Engineer: The target is a bacterial TfoX N-terminal domain-containing protein: MSASPEFVEYIKELFGSSLGALKGSKFFGGFAFKSGSKQFAMIMDNTLYFCVNDKTRPKYEALGMESFSYATQKRRVNVKKYYSAPEDLFEDNEKLIAWAKEAIESAYTGVERVA

The starting nanobody, numbered sequentially along its chain, is: EVQLVESGGGLVQPGGSLTLSCAASGSVGGIFGMAWYRQAPGKKRELVAGIYADGRTKYMDSVKGRFTISRDNAKNSVYLQMNSLRAEDTAVYYCTATYLDPADGNFEEYWGQGTLVTVSS

Here is the predicted structure of the unmutated complex.
Amino acid sequence: MSASPEFVEYIKELFGSSLGALKGSKFFGGFAFKSGSKQFAMIMDNTLYFCVNDKTRPKYEALGMESFSYATQKRRVNVKKYYSAPEDLFEDNEKLIAWAKEAIESAYTGVERVA
Amino acid sequence: EVQLVESGGGLVQPGGSLTLSCAASGSVGGIFGMAWYRQAPGKKRELVAGIYADGRTKYMDSVKGRFTISRDNAKNSVYLQMNSLRAEDTAVYYCTATYLDPADGNFEEYWGQGTLVTVSS
Repeated sequence: MSASPEFVEYIKELFGSSLGALKGSKFFGGFAFKSGSKQFAMIMDNTLYFCVNDKTRPKYEALGMESFSYATQKRRVNVKKYYSAPEDLFEDNEKLIAWAKEAIESAYTGVERVA
Repeated sequence: EVQLVESGGGLVQPGGSLTLSCAASGSVGGIFGMAWYRQAPGKKRELVAGIYADGRTKYMDSVKGRFTISRDNAKNSVYLQMNSLRAEDTAVYYCTATYLDPADGNFEEYWGQGTLVTVSS
């Protein structure tokens, strides 16, 4: 599980300057993209994930995208806050940027609490 | 809201061994992975070894074959067994935990206070 430097740079190039001032940080297991104080995207296992909220999650699910998940000793944990980006976005930069901007908005609007 | 307590550091001769321990407490159910970093004086902090929640491990090249990271799920603890210690292993060792907050979607890293390992010449 990791984010290769090559893939991280590829995504940075695709975002360019269109999303304003972005920060990135490496952490154990991946790489996170931040807008201000909020993470809106991350790279895990060389897969790009976007932050979602209750309004945006259905369109990811309708396209068959999966939430980020990881195994523990007891069970698999699903992180419903992050869904993989559709592959066709990488061939349509305007659409990729629109989805990334939506992810930034989702990161700042919050989500309903899950007990 | 994860607290980390390291122990096991100390003074050891070259070629010797030490075991570092890190106990996690608090909201430990959200820990995605735990790792050991080290920082020698005047050097950048560097990843030494890490273990994911599923048990997969990662090591920096210079410690492969000498260091082993392991986990005790019942105690929410990770260990770093350090064998064949060298002078260049002298550093403050920090335990970290990566927590994924499901409410706001941020990854958070929690850090221990550090434990000093000195390999005397």

Analyst: All structures and binding outcomes here are computed predictions, not measurements.

Engineer: Would D54→F in CDR2 hurt the binder's grip on the target?

Analyst: Yes, it is predicted to weaken binding. The aspartate rests against target A71, and their backbones share a hydrogen bond. The mutant cannot be placed reliably on the target, so its contacts offer no explanation.

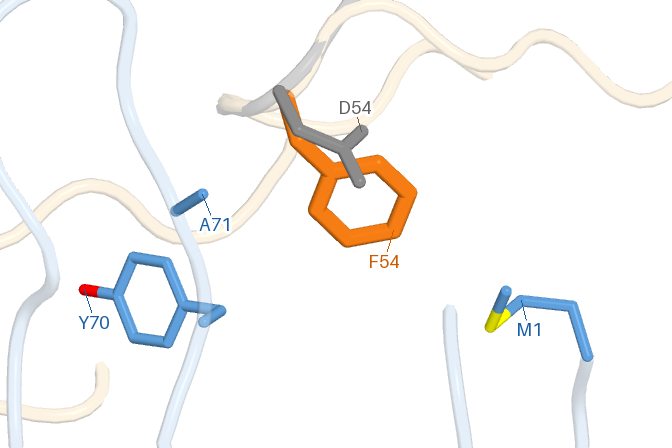
D54→F is shown near target M1, Y70 and A71, with the old side chain gray, the new one orange and target residues blue. Throughout, dashed lines are the polar contacts of just the one model drawn; a bond that most other predictions lack is treated as absent in the text.

Engineer: Is G50→F, also in CDR2, an improvement on the starting design?

Analyst: No, it is a predicted step backward. Glycine only grazes target F28. Phenylalanine packs against it, but binder Y52 loses contact with target G29, suggesting that the added ring crowds this target loop.

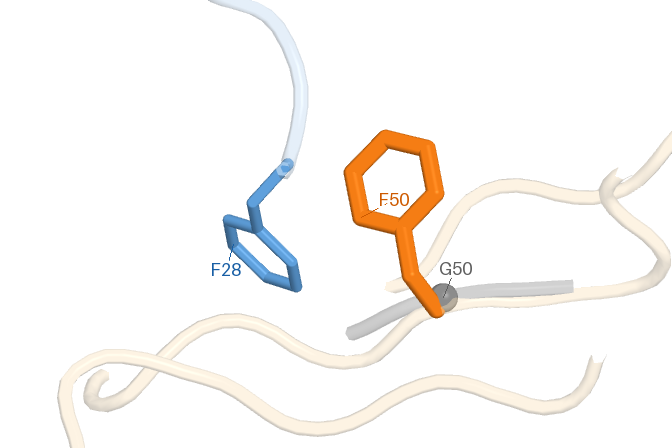
G50→F is shown beside target F28.

Engineer: How would you classify the effect of G105→E in CDR3 on binding?

Analyst: Greatly increased, in the prediction, and this mutant becomes the working design. Glycine brushes target Q39, K81 and Y82, whereas glutamate settles against K81. Binder N106 gains hydrogen bonds to target K81 and Y82, and binder F107 reaches target Y70. In exchange, binder A53 leaves Y70, and F107 loses its backbone hydrogen bond to Q39. A negative charge may suit the lysine, or replacing flexible glycine may steady CDR3.

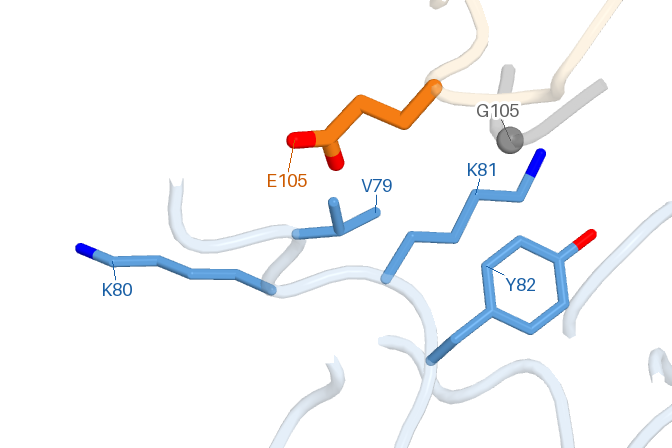
G105→E is shown with target V79, K80, K81 and Y82.

Engineer: How would A35→R in CDR1 change the interaction?

Analyst: It is expected to weaken it sharply. Alanine sits against target F28. A long, charged arginine probably fits poorly beside that ring, though the mutant has no dependable modelled arrangement to confirm this.

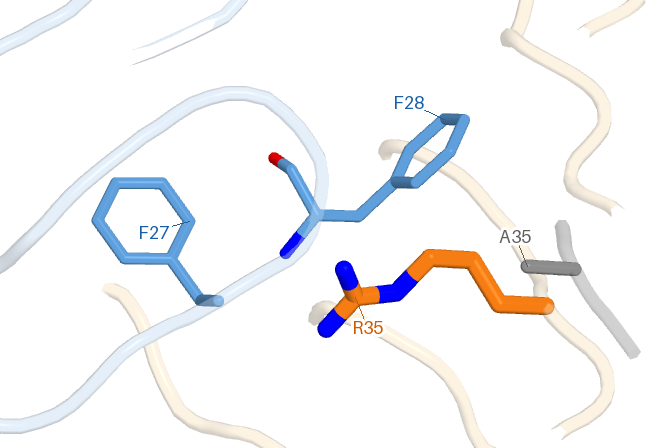
A35→R is shown near target F27 and F28.

Engineer: Briefly, how does P102→Y in CDR3 change binding?

Analyst: It boosts predicted binding and joins G105→E in the working design. Proline has no consistent target contact, while tyrosine just skims target R75. Binder T98 also loses a hydrogen bond to the backbone of target F28, so the contacts do not readily explain the gain.

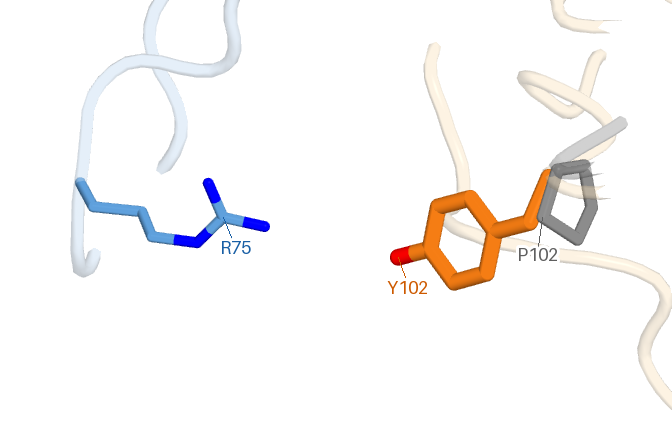
P102→Y is shown beside target R75.

Engineer: What does E105→Y do to binding?

Analyst: Nothing notable; predicted binding holds steady, and glutamate stays. Tyrosine keeps the contact with target K81, adds Y82, E112, R113 and V114, and makes a backbone hydrogen bond to Y82. However, binder D104 loses its bond to K81, and binder N106 trades its bonds to K81 and Y82 for the backbones of target S37 and Q39. The gains and losses may cancel.

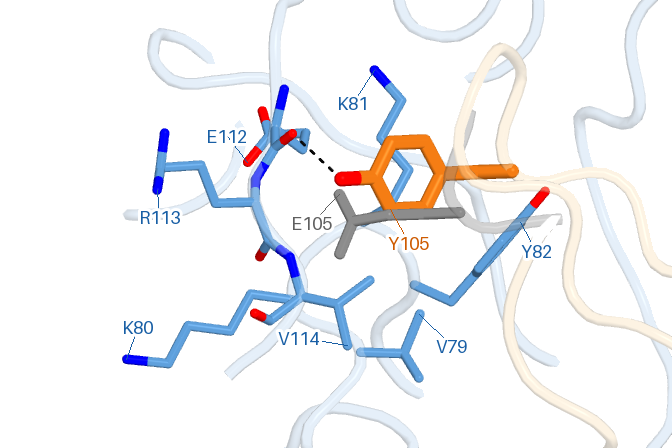
E105→Y is shown with target V79 to Y82 and E112 to V114.

Engineer: Would A35→V loosen the binder's hold?

Analyst: Yes, modelled binding weakens. Valine meets target F28 as alanine does, but binder Y52 parts from target G29, and binder T98 from target F27. Even a small branched side chain seems to disturb the surrounding fit.

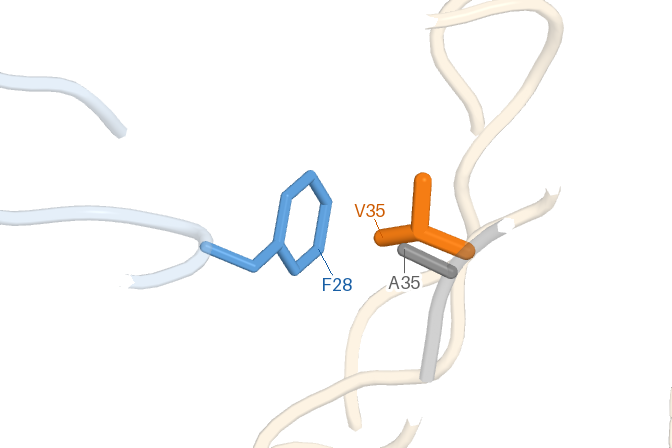
A35→V is shown beside target F28.

Engineer: Does G33→V in CDR1 improve on the working design?

Analyst: No, it is predicted to be a large step backward. Valine presses on target F28, which glycine hardly reaches, and binder Y52 again loses target G29. The space left by glycine may be what lets the target loop settle in.

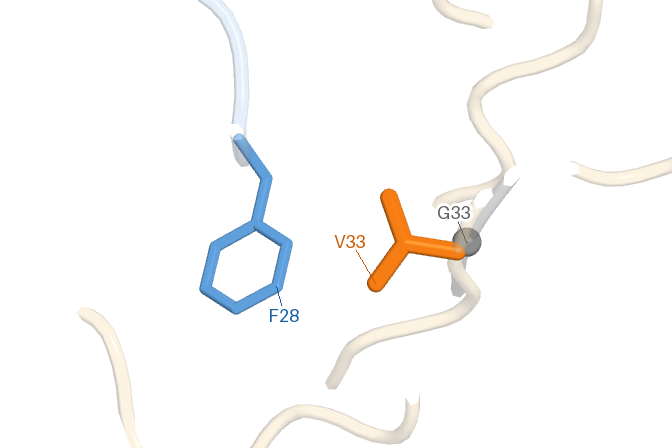
G33→V is shown next to target F28.

Engineer: With A53→L in CDR2, is binding increased, decreased or unchanged?

Analyst: Greatly decreased, by prediction. In the working design, alanine lies against target Y70 and T72, while leucine retains only T72. The longer side chain probably cannot tuck in beside the tyrosine ring.

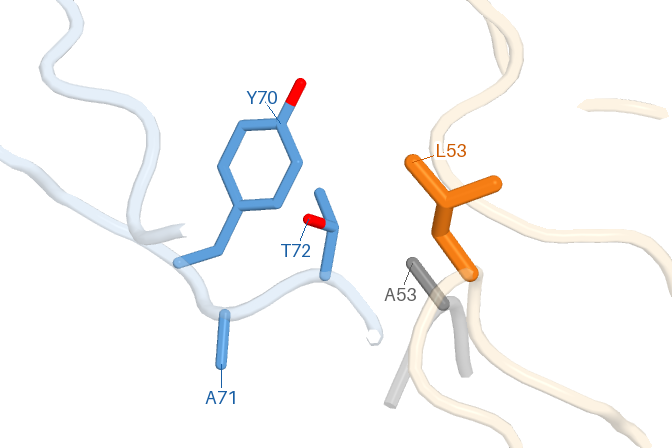
A53→L is shown with target Y70, A71 and T72.

Engineer: How would G30→I in CDR1 affect the interaction?

Analyst: It likely wouldn't change predicted binding, so glycine stays. Glycine has only a glancing contact with target Y70. Isoleucine leans on target V77, and both it and binder I31 form backbone hydrogen bonds to Y70. There appears to be room here, but the added contacts bring no clear benefit.

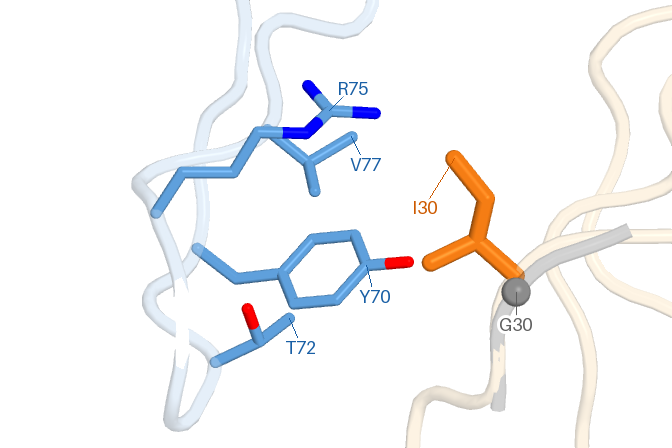
G30→I is shown with target Y70, T72, R75 and V77.

Engineer: How does G50→W change binding?

Analyst: It severely erodes predicted binding. Tryptophan turns a faint contact with target F28 into direct packing, while binder Y52 loses target G29. This repeats the phenylalanine pattern with a larger ring system and a larger penalty, consistent with crowding.

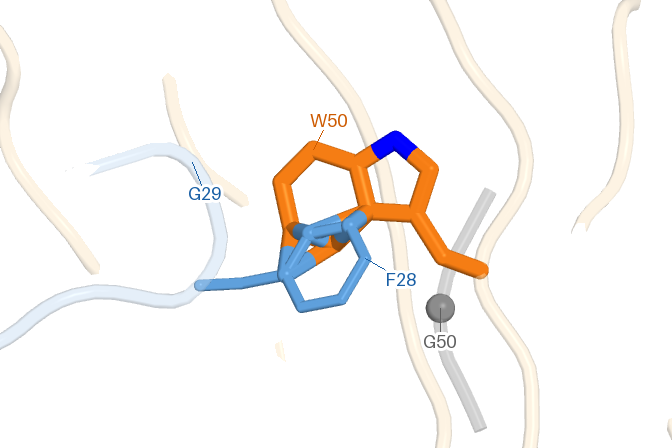
G50→W is shown near target F28 and G29.

Engineer: What does N106→D in CDR3 do to binding?

Analyst: Computed binding stays about level, and asparagine remains. Both residues contact target Q39 and hydrogen-bond to target Y82. Aspartate converts the hydrogen bond with target K81 into a salt bridge, whose benefit may be offset by the cost of stripping water from the charge.

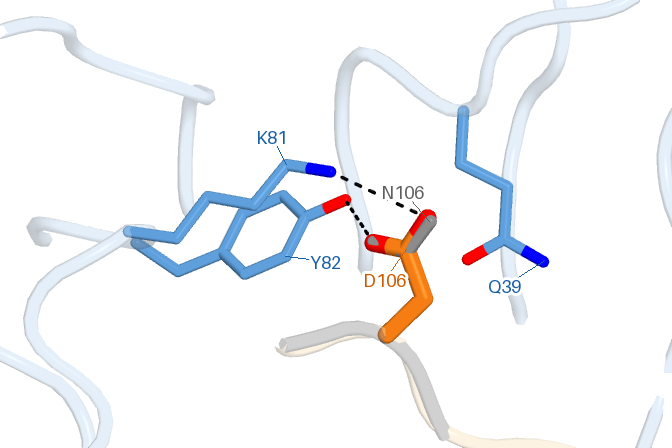
N106→D is shown with target Q39, K81 and Y82.

Engineer: Would F32→M in CDR1 hurt the grip?

Analyst: Yes, it is expected to weaken it. Phenylalanine nestles among target G29, M44, F68 and Y70, and methionine keeps all but G29. Binder D54 also loses its packing against target A71 and T72, although binder G30, N73 and T98 gain contacts. A rigid ring probably fills this largely hydrophobic patch better than a flexible chain.

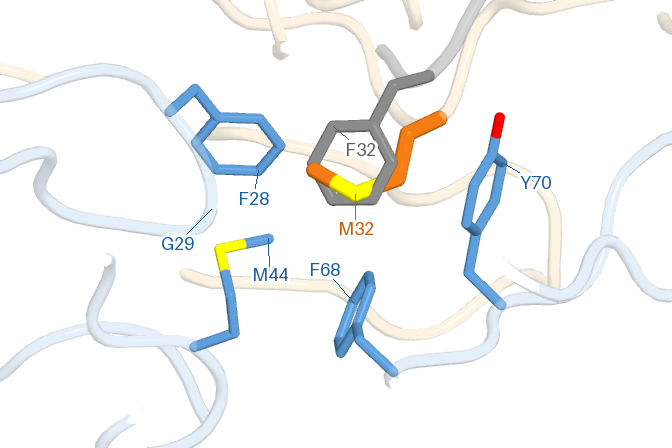
F32→M is shown among target F28, G29, M44, F68 and Y70.

Engineer: Is D104→S in CDR3 an improvement on the working design?

Analyst: No, the two are predicted to be roughly equal, so aspartate stays. Either residue makes a backbone hydrogen bond to target K81, which may explain why the side chain matters little.

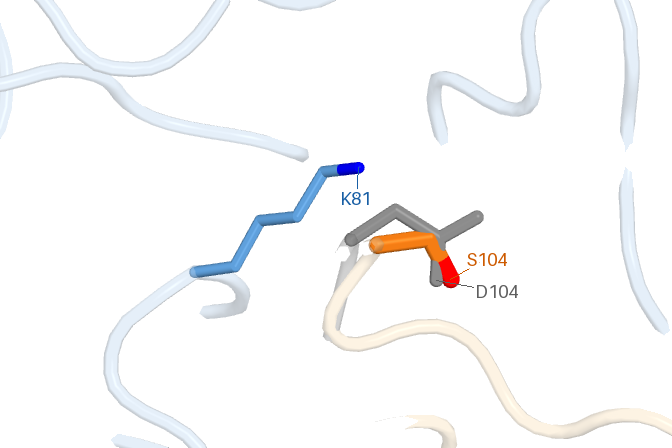
D104→S is shown beside target K81.

Engineer: How would you classify binding after E105→Q?

Analyst: Essentially unchanged in the prediction, and glutamate is kept. Glutamine still lies against target K81 and adds a hydrogen bond to the backbone of target K80. Since glutamine and tyrosine both match glutamate, the advantage over glycine probably comes from packing or a steadier loop, with no need for charge.

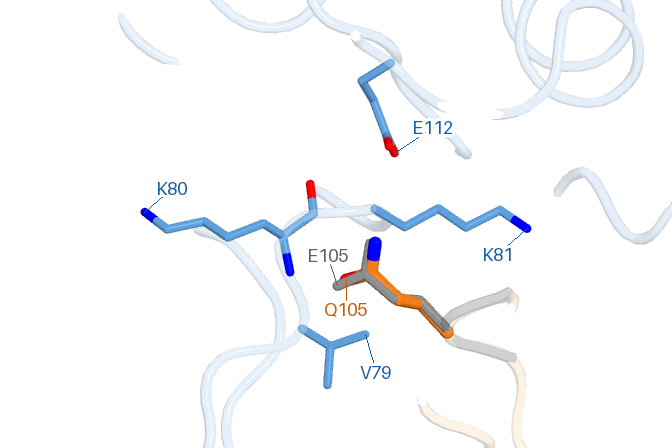
E105→Q is shown with target V79, K80, K81 and E112.

Engineer: How would D104→T change the interaction?

Analyst: It is expected to make little difference, and the working design stands. Threonine preserves aspartate's backbone hydrogen bond to target K81, again suggesting that the charge is dispensable.

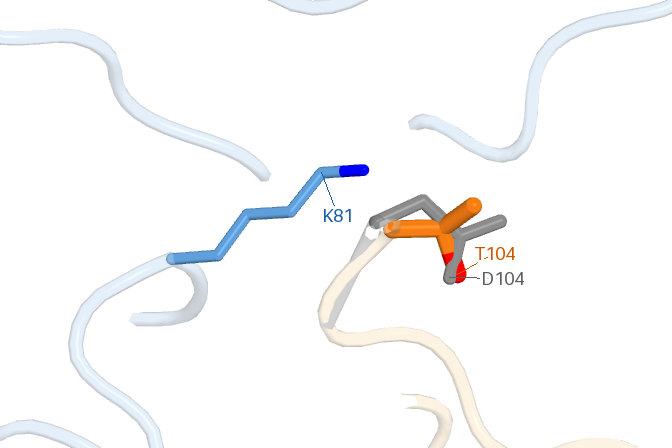
D104→T is shown next to target K81.

Engineer: Which design comes out best overall?

Analyst: The G105→E/P102→Y mutant, which has a confidently modelled interface and is predicted to bind far better than the start: EVQLVESGGGLVQPGGSLTLSCAASGSVGGIFGMAWYRQAPGKKRELVAGIYADGRTKYMDSVKGRFTISRDNAKNSVYLQMNSLRAEDTAVYYCTATYLDYADENFEEYWGQGTLVTVSS

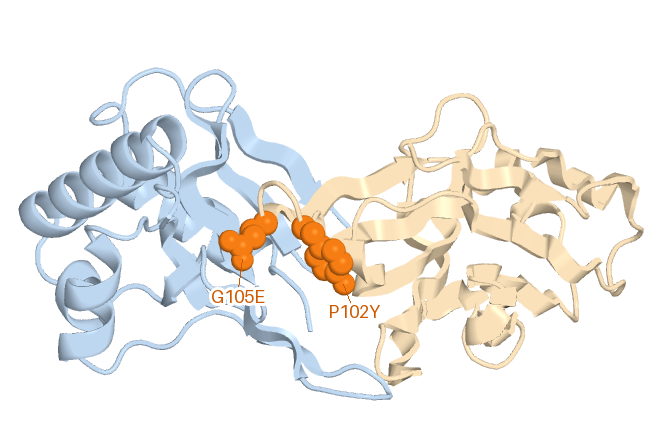
The whole complex is shown with the target pale blue, the binder pale orange and the G105→E/P102→Y side chains as orange spheres.

Engineer: What does this target want from a binder?

Analyst: The predictions favor aromatic rings against target M44, F68 and Y70, supplied by binder F32 and F107, with methionine a poorer choice at 32. Binder L47 and Y52 pack against target F28, and binder T98, F107 and E109 against target F27, though none of these five is varied here.

In CDR3, they favor glutamate, glutamine or tyrosine over glycine at 105, beside target K81. Binder position 106 takes asparagine or aspartate to bond with target K81 and Y82, and 104 accepts aspartate, serine or threonine. Tyrosine is preferred to proline at 102, for unclear reasons.

Elsewhere they favor staying small: binder G33, A35 and G50 around target F28, and binder A53 against target Y70 and T72. Avoid bulk at those four binder positions and phenylalanine at 54, and do not assume that extra contacts mean stronger predicted binding.